Engineer: The target is a fibronectin type-III domain-containing protein: MGGGGSVQMPTGKPIITSAHNTSATSIYLAWKAPSPDTIHGEFLGYRIGYKPRDKPHMEEKEVYIRNPAIDNHTIRNLQTYTQYLVSLQVFNPEGHGPATTISVMTDEGEVVPFNHPIPGIRPLT

The starting binder is a nanobody, numbered sequentially along its chain: QLQLVESGGGLVQAGGSMRLSCAASRNINLPDMGWHRQAPGKQRELVAKIFLEYTTYADSVKGRFTISRDNTKNTVYLQMNSLKVEDTAVYYCAASSAATGWMYWGQGTQVTVSS

Predicted starting complex, target first:
């Protein structure tokens, strides 16, 4: 007969624990998984979506992390000195859960800051 | 704007086969696409969906219908075999955005199965 037990999209959101630029063209994210009770199926991993904040109609670029044990990622090849909207959500075979969204700014280009720049602060020149 | 365009519908004899196609108007990532149908006087129902590599089918079509996707074209297909008069409906392509949760619909294509 019909399908097995009730499977649905995840209902929980990841909790972002760190979010900052790591260069003029990169952003680091770290997070915690939501409660296992909110996955509602096989926990497959995370989707990261990102786009420039000043282009709200632009389609997000996306990264699929197909390993639920991963809890951090660096987004590379970004525009310099640009504020990004970044979305993070879990997924199971039915689809995505709700996203946690934050805004993070990349550093100015052609300035070489310390290896661990403070988010949102312009590089020293 | 994103538009979904269905093709491939028409008239078919019971027991026959038909393949529907749905293409997105822009080449963007649409990880979640599928097919719904609505028979006259009935509610629209999910027929099949594909999310990434995962597929889901309504119980009434399992074993007879197969959803597939051409990853290079944002095109999804529905292969319908062993068609029954009960499969007569307007078939709608659907896609959803992971970012917004917004649901996009095609205009529908009529499938008529005659006995």
């Amino acid at each position: 007969m019909g399908g097995g037990g009730s499977v649905q999209m995840p209902t929980g959101k990841p909790i972002i624990t760190s979010a900052h630029n790591t260069s003029a063209t990169s952003i680091y994210l770290a997070w915690k998984a939501p409660s296992p009770d909110t996955i509602h199926g096989e926990f497959l991993g995370y989707r990261i979506g990102y786009k420039p904040r000043d282009k709200p109609h632009m389609e997000e670029k996306e990264v699929y992390i197909r390993n639920p044990a991963i809890d951090n990622h660096t987004i590379r090849n970004l525009q310099t000195y640009t504020q990004y909207l970044v979305s993070l959500q879990v997924f199971n075979p039915e689809g995505h859960g709700p996203a946690t969204t934050i805004s993070v700014m990349t550093d100015e280009g052609e300035v070489v800051p310390f290896n661990h720049p403070i988010p949102g602060i312009r590089p020293l020149t | 704007q994103l538009q979904l365009v269905e093709s491939g519908g028409g008239l078919v004899q019971a027991g026959g086969s038909m393949r529907l196609s749905c293409a997105a108007s822009r080449n963007i990532n649409l990880p979640d696409m599928g097919w719904h149908r609505q028979a006259p006087g009935k509610q629209r129902e999910l027929v099949a969906k594909i999310f990434l590599e995962y597929t889901t089918y309504a119980d009434s079509v399992k074993g007879r219908f197969t959803i597939s996707r051409d990853n290079t074209k944002n095109t999804v297909y529905l292969q319908m075999n062993s068609l029954k008069v009960e499969d007569t409906a307007v078939y709608y392509c659907a896609a959803s955005s992971a970012a917004t949760g917004w649901m996009y619909w095609g205009q529908g294509t009529q499938v008529t199965v005659s006995s």

Analyst: Every structure and outcome here is a computed prediction, plausible but not verified by measurement.

Engineer: Binder Ala98, in CDR3, rests against target Arg47 and His96, and its backbone hydrogen-bonds to target Gln89. Does Ala98 to Leu give better predicted affinity than the starting design has?

Analyst: No, poorer predicted affinity, so the starting design remains the incumbent, our best so far. The mutant has no reliable pose from which to read contacts. Possibly there is too little room for a side chain larger than alanine's methyl.

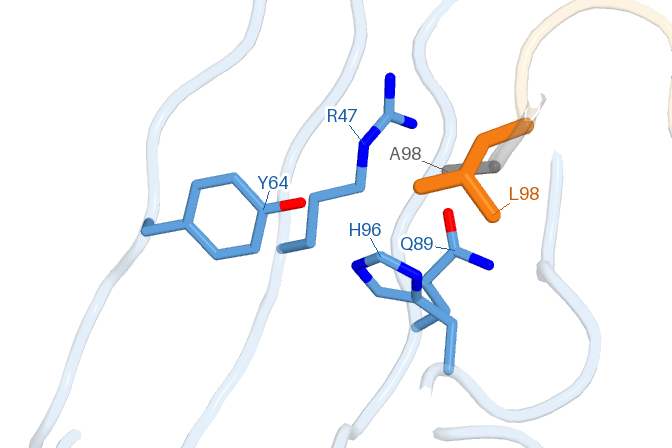
Ala98 to Leu, with the old side chain in gray, the new one in orange, and target Arg47, Tyr64, Gln89 and His96 in blue. Dashes in these pictures mark polar contacts in a single prediction; the text counts only contacts that most of the models share.

Engineer: Binder Leu52, in CDR2, lies against target Tyr64 and Phe91. Does Leu52 to Phe weaken or strengthen modelled binding?

Analyst: Neither; modelled binding is steady, and leucine stays. The ring keeps both partners and reaches target Arg66. Elsewhere, binder Ile28 leaves target Glu59, binder Asn29 loses its hydrogen bond to target Glu62, and binder Phe51 leaves target Glu94. The gain and losses may cancel.

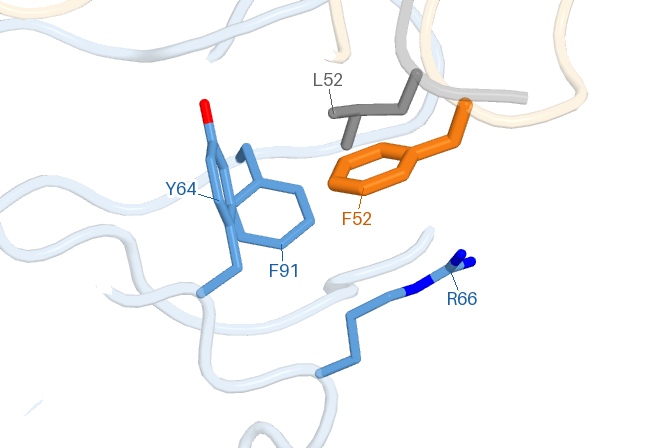
Leu52 to Phe, beside target Tyr64, Arg66 and Phe91.

Engineer: Binder Glu53, in CDR2, forms a salt bridge with target Arg66. Tell me whether predicted binding rises after Glu53 to Ala.

Analyst: No, it is predicted to fall sharply, and no dependable pose emerges. Alanine has neither the charge nor the reach to pair with arginine, which suggests that the bridge is an important anchor.

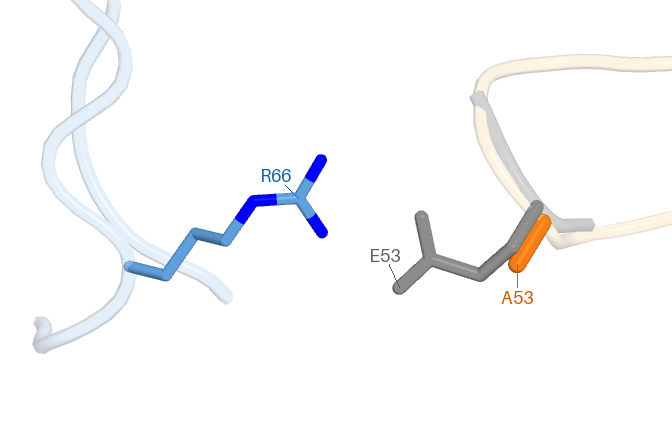
Glu53 to Ala, laid onto the incumbent's pose near target Arg66.

Engineer: Binder Phe51, in CDR2, nestles against target Phe91, Pro93, Glu94, Gly95 and His96. True or false: Phe51 to Tyr changes computed binding very little.

Analyst: False; computed binding deteriorates greatly, and the mutant cannot be placed with confidence. Tyrosine adds only a hydroxyl, so the site probably lacks either the space for it or a partner to repay its loss of water.

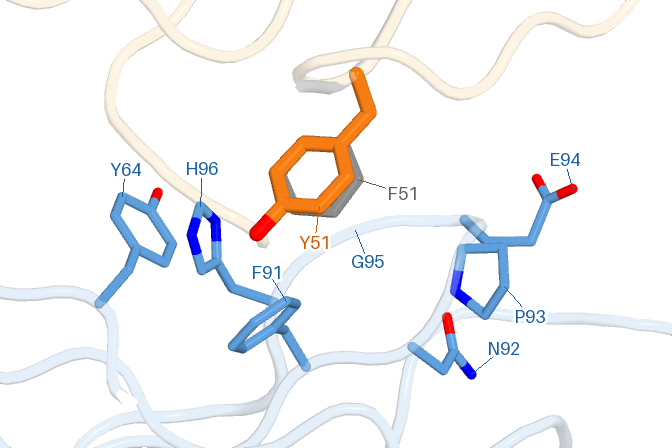
Phe51 to Tyr, overlaid on the incumbent's pose with target Tyr64 and Phe91 through His96.

Engineer: Binder Tyr54, in CDR2, covers target Leu44 and Pro93. Does Tyr54 to Val give better predicted affinity than the incumbent has?

Analyst: No, far poorer predicted affinity, with no trustworthy pose. Valine is hydrophobic, but its short, branched side chain likely cannot span the nonpolar patch that the ring covers.

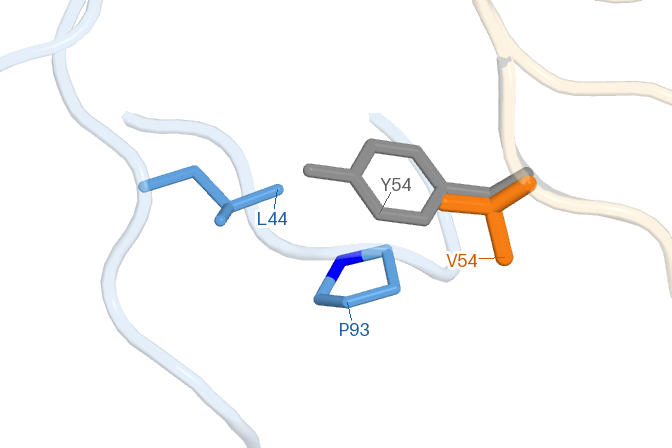
Tyr54 to Val, placed on the incumbent's pose beside target Leu44 and Pro93.

Engineer: Binder Ile28, in CDR1, leans on target Glu59. Is Ile28 to Val expected to weaken or strengthen binding?

Analyst: Neither; it is expected to hold steady, so isoleucine stays. The shorter valine only grazes target Glu59, suggesting that this contact contributes little.

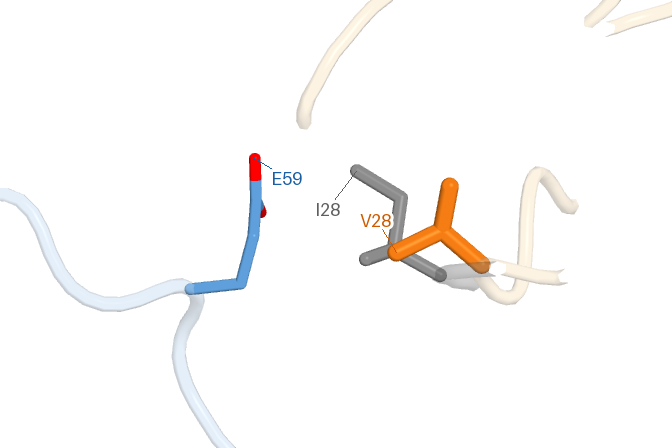
Ile28 to Val, next to target Glu59.

Engineer: Binder Ala99, in CDR3, touches target Glu60. Does modelled binding rise after Ala99 to Glu?

Analyst: No, it stays flat in the model, and alanine is kept. The glutamate forms a salt bridge with target Lys51, still touches target Glu60 and hydrogen-bonds to its backbone. It also brings its negative charge close to that of Glu60, and the repulsion may offset the new attractions.

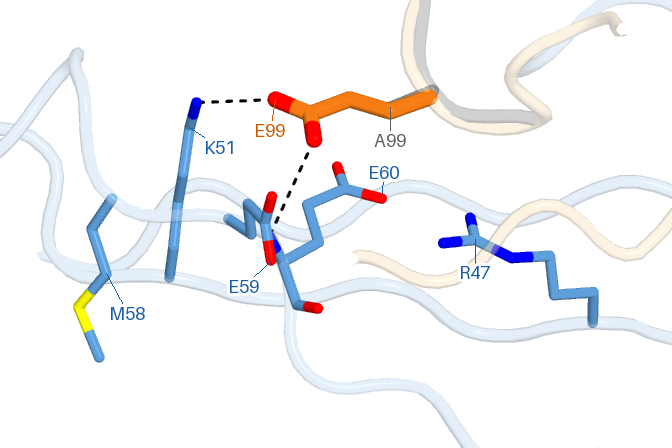
Ala99 to Glu, among target Arg47, Lys51, Met58, Glu59 and Glu60.

Engineer: Binder Thr56, in CDR2, only brushes target Glu94. True or false: compared with the incumbent, Thr56 to Arg changes predicted binding very little.

Analyst: False; predicted binding improves, and this mutant becomes the incumbent. Arginine forms a salt bridge with target Glu94 and lies against target Val7, although binder Ala99 loses contact with target Glu60. A long, positive side chain probably helps by reaching an acid that threonine could hardly use.

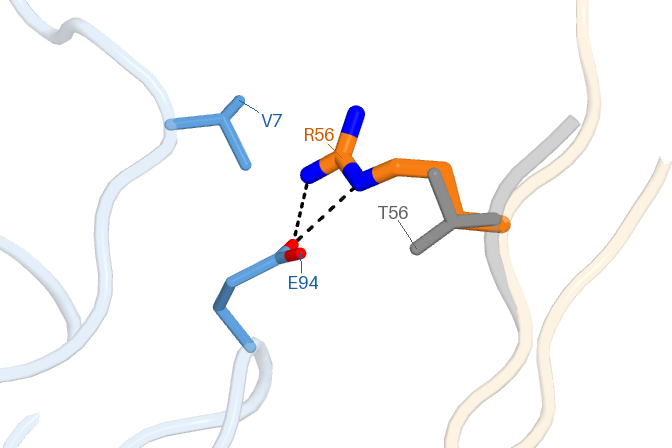
Thr56 to Arg, with target Val7 and Glu94.

Engineer: Binder Asn29, in CDR1, touches target Glu62 and hydrogen-bonds to it. Does Asn29 to Gln give better computed affinity than the new incumbent has?

Analyst: No, about equal computed affinity, so asparagine stays. Glutamine remains against target Glu62 without the hydrogen bond, which suggests that the bond is dispensable.

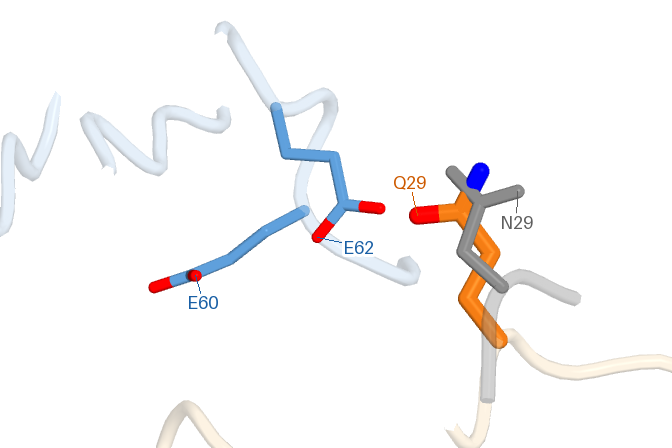
Asn29 to Gln, near target Glu60 and Glu62.

Engineer: Binder Phe51 still sits against target Phe91 and the loop from Pro93 to His96. Does Phe51 to Gln weaken or strengthen predicted binding?

Analyst: It weakens predicted binding severely, leaving the pose uncertain. A flexible, polar amide is probably a poor substitute for a flat, nonpolar ring. As with tyrosine, added polarity seems unwelcome here.

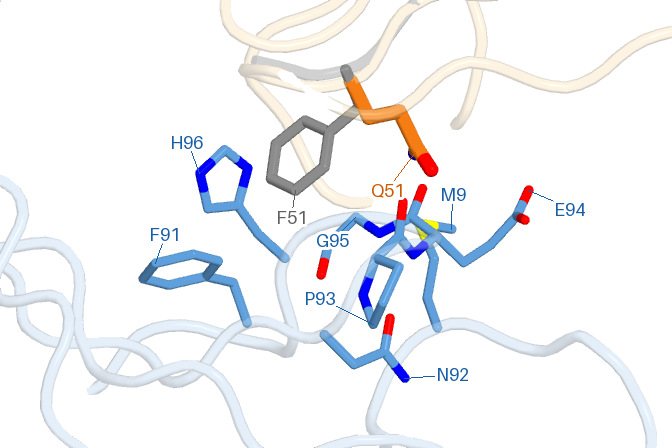
Phe51 to Gln, laid onto the incumbent's pose with target Met9 and Phe91 through His96.

Engineer: Binder Tyr54 has its ring on target Leu44 and Pro93. Tell me whether modelled binding rises after Tyr54 to Met.

Analyst: No, modelled binding falls. Methionine reaches both target residues, while binder Ala99 regains target Glu60 and binder Arg56 loses target Val7. The setback is milder than with valine, so length may preserve some packing, but the broad aromatic ring appears to suit the patch better.

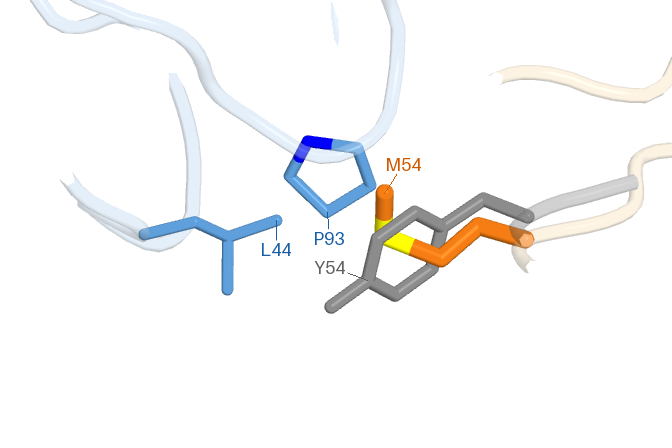
Tyr54 to Met, beside target Leu44 and Pro93.

Engineer: Binder Ser97, in CDR3, has no consistent contact with the target. True or false: Ser97 to Glu changes expected binding very little.

Analyst: False; expected binding improves, and Glu97 joins Arg56 in the incumbent. The glutamate finds no lasting target partner either, so the contacts do not explain the gain. An effect on loop shape or overall charge is only a guess.

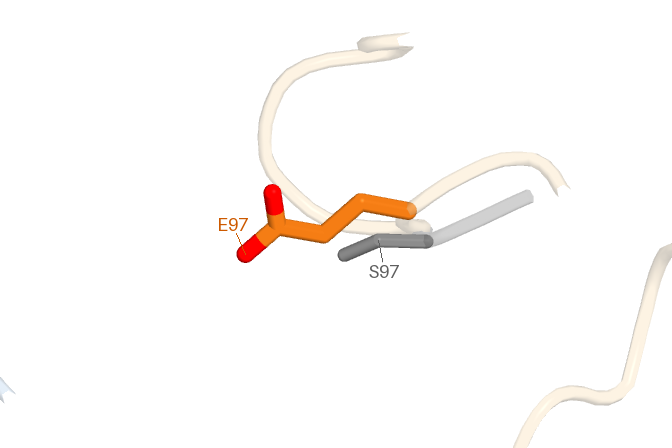
Ser97 to Glu, with no target residue close enough to be drawn.

Engineer: Take binder Phe51 again, on target Phe91 and the adjoining loop. Does Phe51 to Trp give better predicted affinity than this incumbent has?

Analyst: No, much poorer predicted affinity, and no convincing placement on the target. Tryptophan is aromatic but bulkier, and carries a polar NH. Together with tyrosine and glutamine, it points to a site closely matched to phenylalanine's size and nonpolar character.

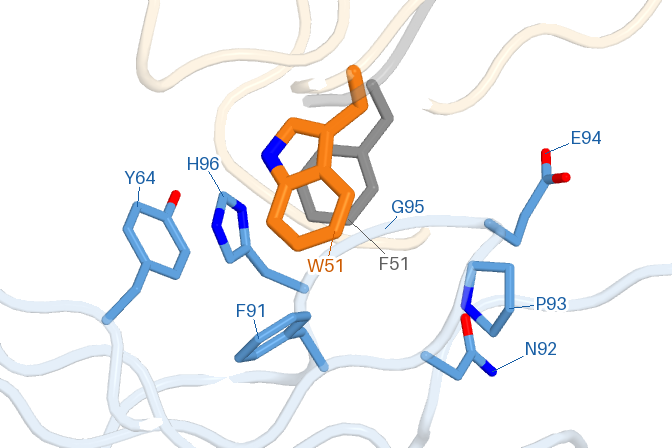
Phe51 to Trp, superimposed on the incumbent's pose with target Tyr64 and Phe91 through His96.

Engineer: Binder Lys49, in CDR2, lies against target Glu94, forms a salt bridge with it and hydrogen-bonds to its backbone. Does Lys49 to Arg weaken or strengthen computed binding?

Analyst: It weakens computed binding. Arginine keeps the backbone hydrogen bond but loses the bridge and the packing, and binder Phe51 also parts from target Glu94. Positive charge alone seems insufficient; lysine's compact tip probably fits where the broad guanidinium group fits poorly.

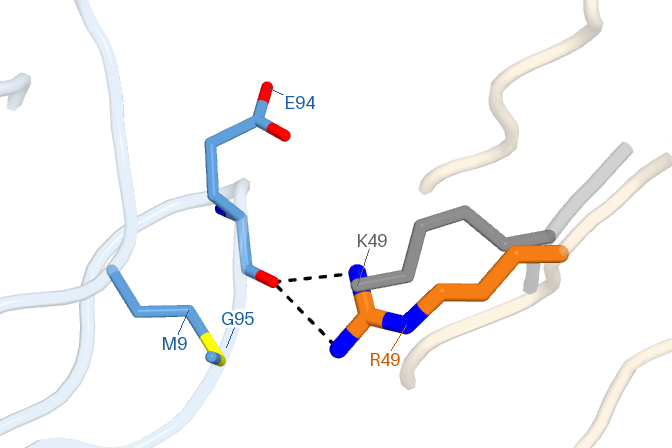
Lys49 to Arg, near target Met9, Glu94 and Gly95.

Engineer: Binder Trp102, in CDR3, makes no persistent target contact. Does predicted binding rise after Trp102 to Gln?

Analyst: Yes, it is predicted to rise, and the replacement is carried forward with Arg56 and Glu97. Glutamine has no regular target partner either, so the contacts offer no explanation. Removing a bulky ring might change how CDR3 settles.

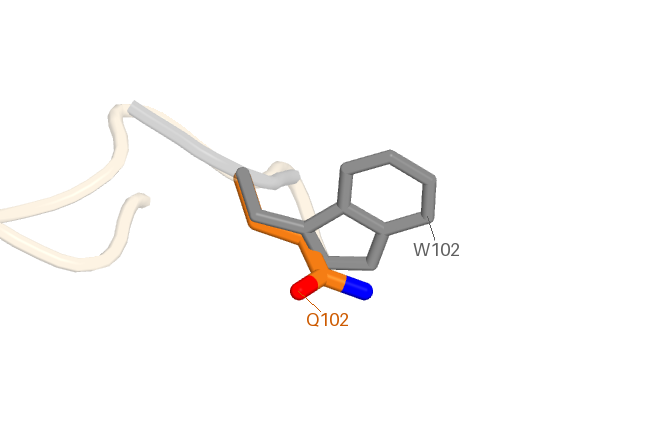
Trp102 to Gln, with no target residue near enough to show.

Engineer: Binder Ala98 still meets target Arg47 and His96, with its backbone bonded to target Gln89. True or false: Ala98 to Asn changes modelled binding very little.

Analyst: False; modelled binding deteriorates. Yet asparagine keeps those contacts and adds a hydrogen bond to target Glu62. Since nonpolar leucine also loses ground, size is the likelier problem, and the extra bond may not repay the crowding.

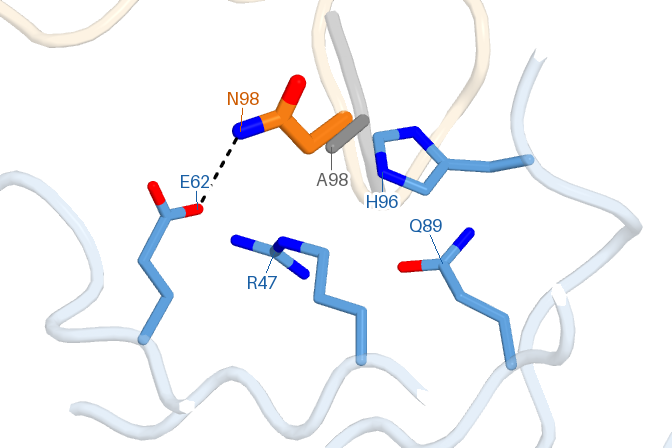
Ala98 to Asn, among target Arg47, Glu62, Gln89 and His96.

Engineer: Binder Lys49 engages both the side chain and the backbone of target Glu94. Does Lys49 to Tyr give better predicted affinity than the incumbent has?

Analyst: No, far poorer predicted affinity, and the pose is unresolved. Tyrosine removes the charge and adds a rigid ring. Taken with arginine's smaller loss, this suggests that both lysine's charge and its slender shape matter.

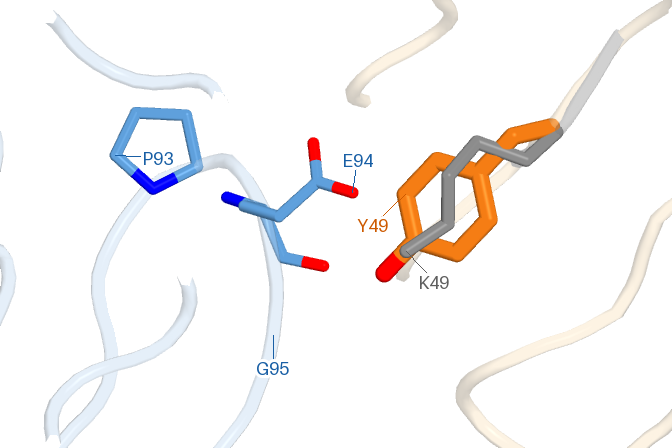
Lys49 to Tyr, laid onto the incumbent's pose beside target Pro93, Glu94 and Gly95.

Engineer: Which design ranks best overall?

Analyst: The one combining Thr56 to Arg, Ser97 to Glu and Trp102 to Gln. It is predicted to bind far better than the start, and its interface is modelled with confidence.

Its sequence is: QLQLVESGGGLVQAGGSMRLSCAASRNINLPDMGWHRQAPGKQRELVAKIFLEYTRYADSVKGRFTISRDNTKNTVYLQMNSLKVEDTAVYYCAASEAATGQMYWGQGTQVTVSS

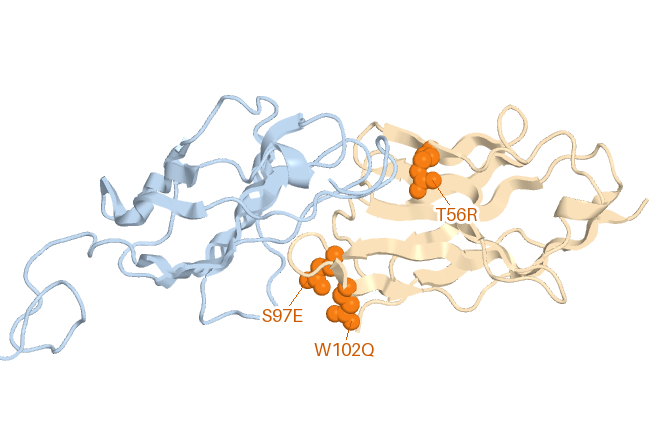
The whole final complex, with the target in pale blue, the binder in pale orange and the side chains that differ from the start as orange spheres.

Engineer: What does this target want from a binder?

Analyst: The predictions favor an interface carried mainly by CDR2, with aromatic packing flanked by salt bridges. They prefer phenylalanine at binder position 51, against target Phe91 and the Pro93 to His96 loop, and tyrosine at 54, over target Leu44 and Pro93. Around these, they favor binder Glu53 opposite target Arg66, and binder Lys49 and Arg56 on target Glu94.

In the binder's CDR3, they favor a small alanine at 98, beside target Arg47, Gln89 and His96, along with glutamate at 97 and glutamine at 102 for reasons the contacts leave open. Binder positions 28, 29, 52 and 99 each tolerate the replacement tried, without benefit.

The predictions argue against changing the size or polarity of binder Phe51, giving up the ring at 54, removing the acid at 53, enlarging position 98, or exchanging Lys49, even for arginine.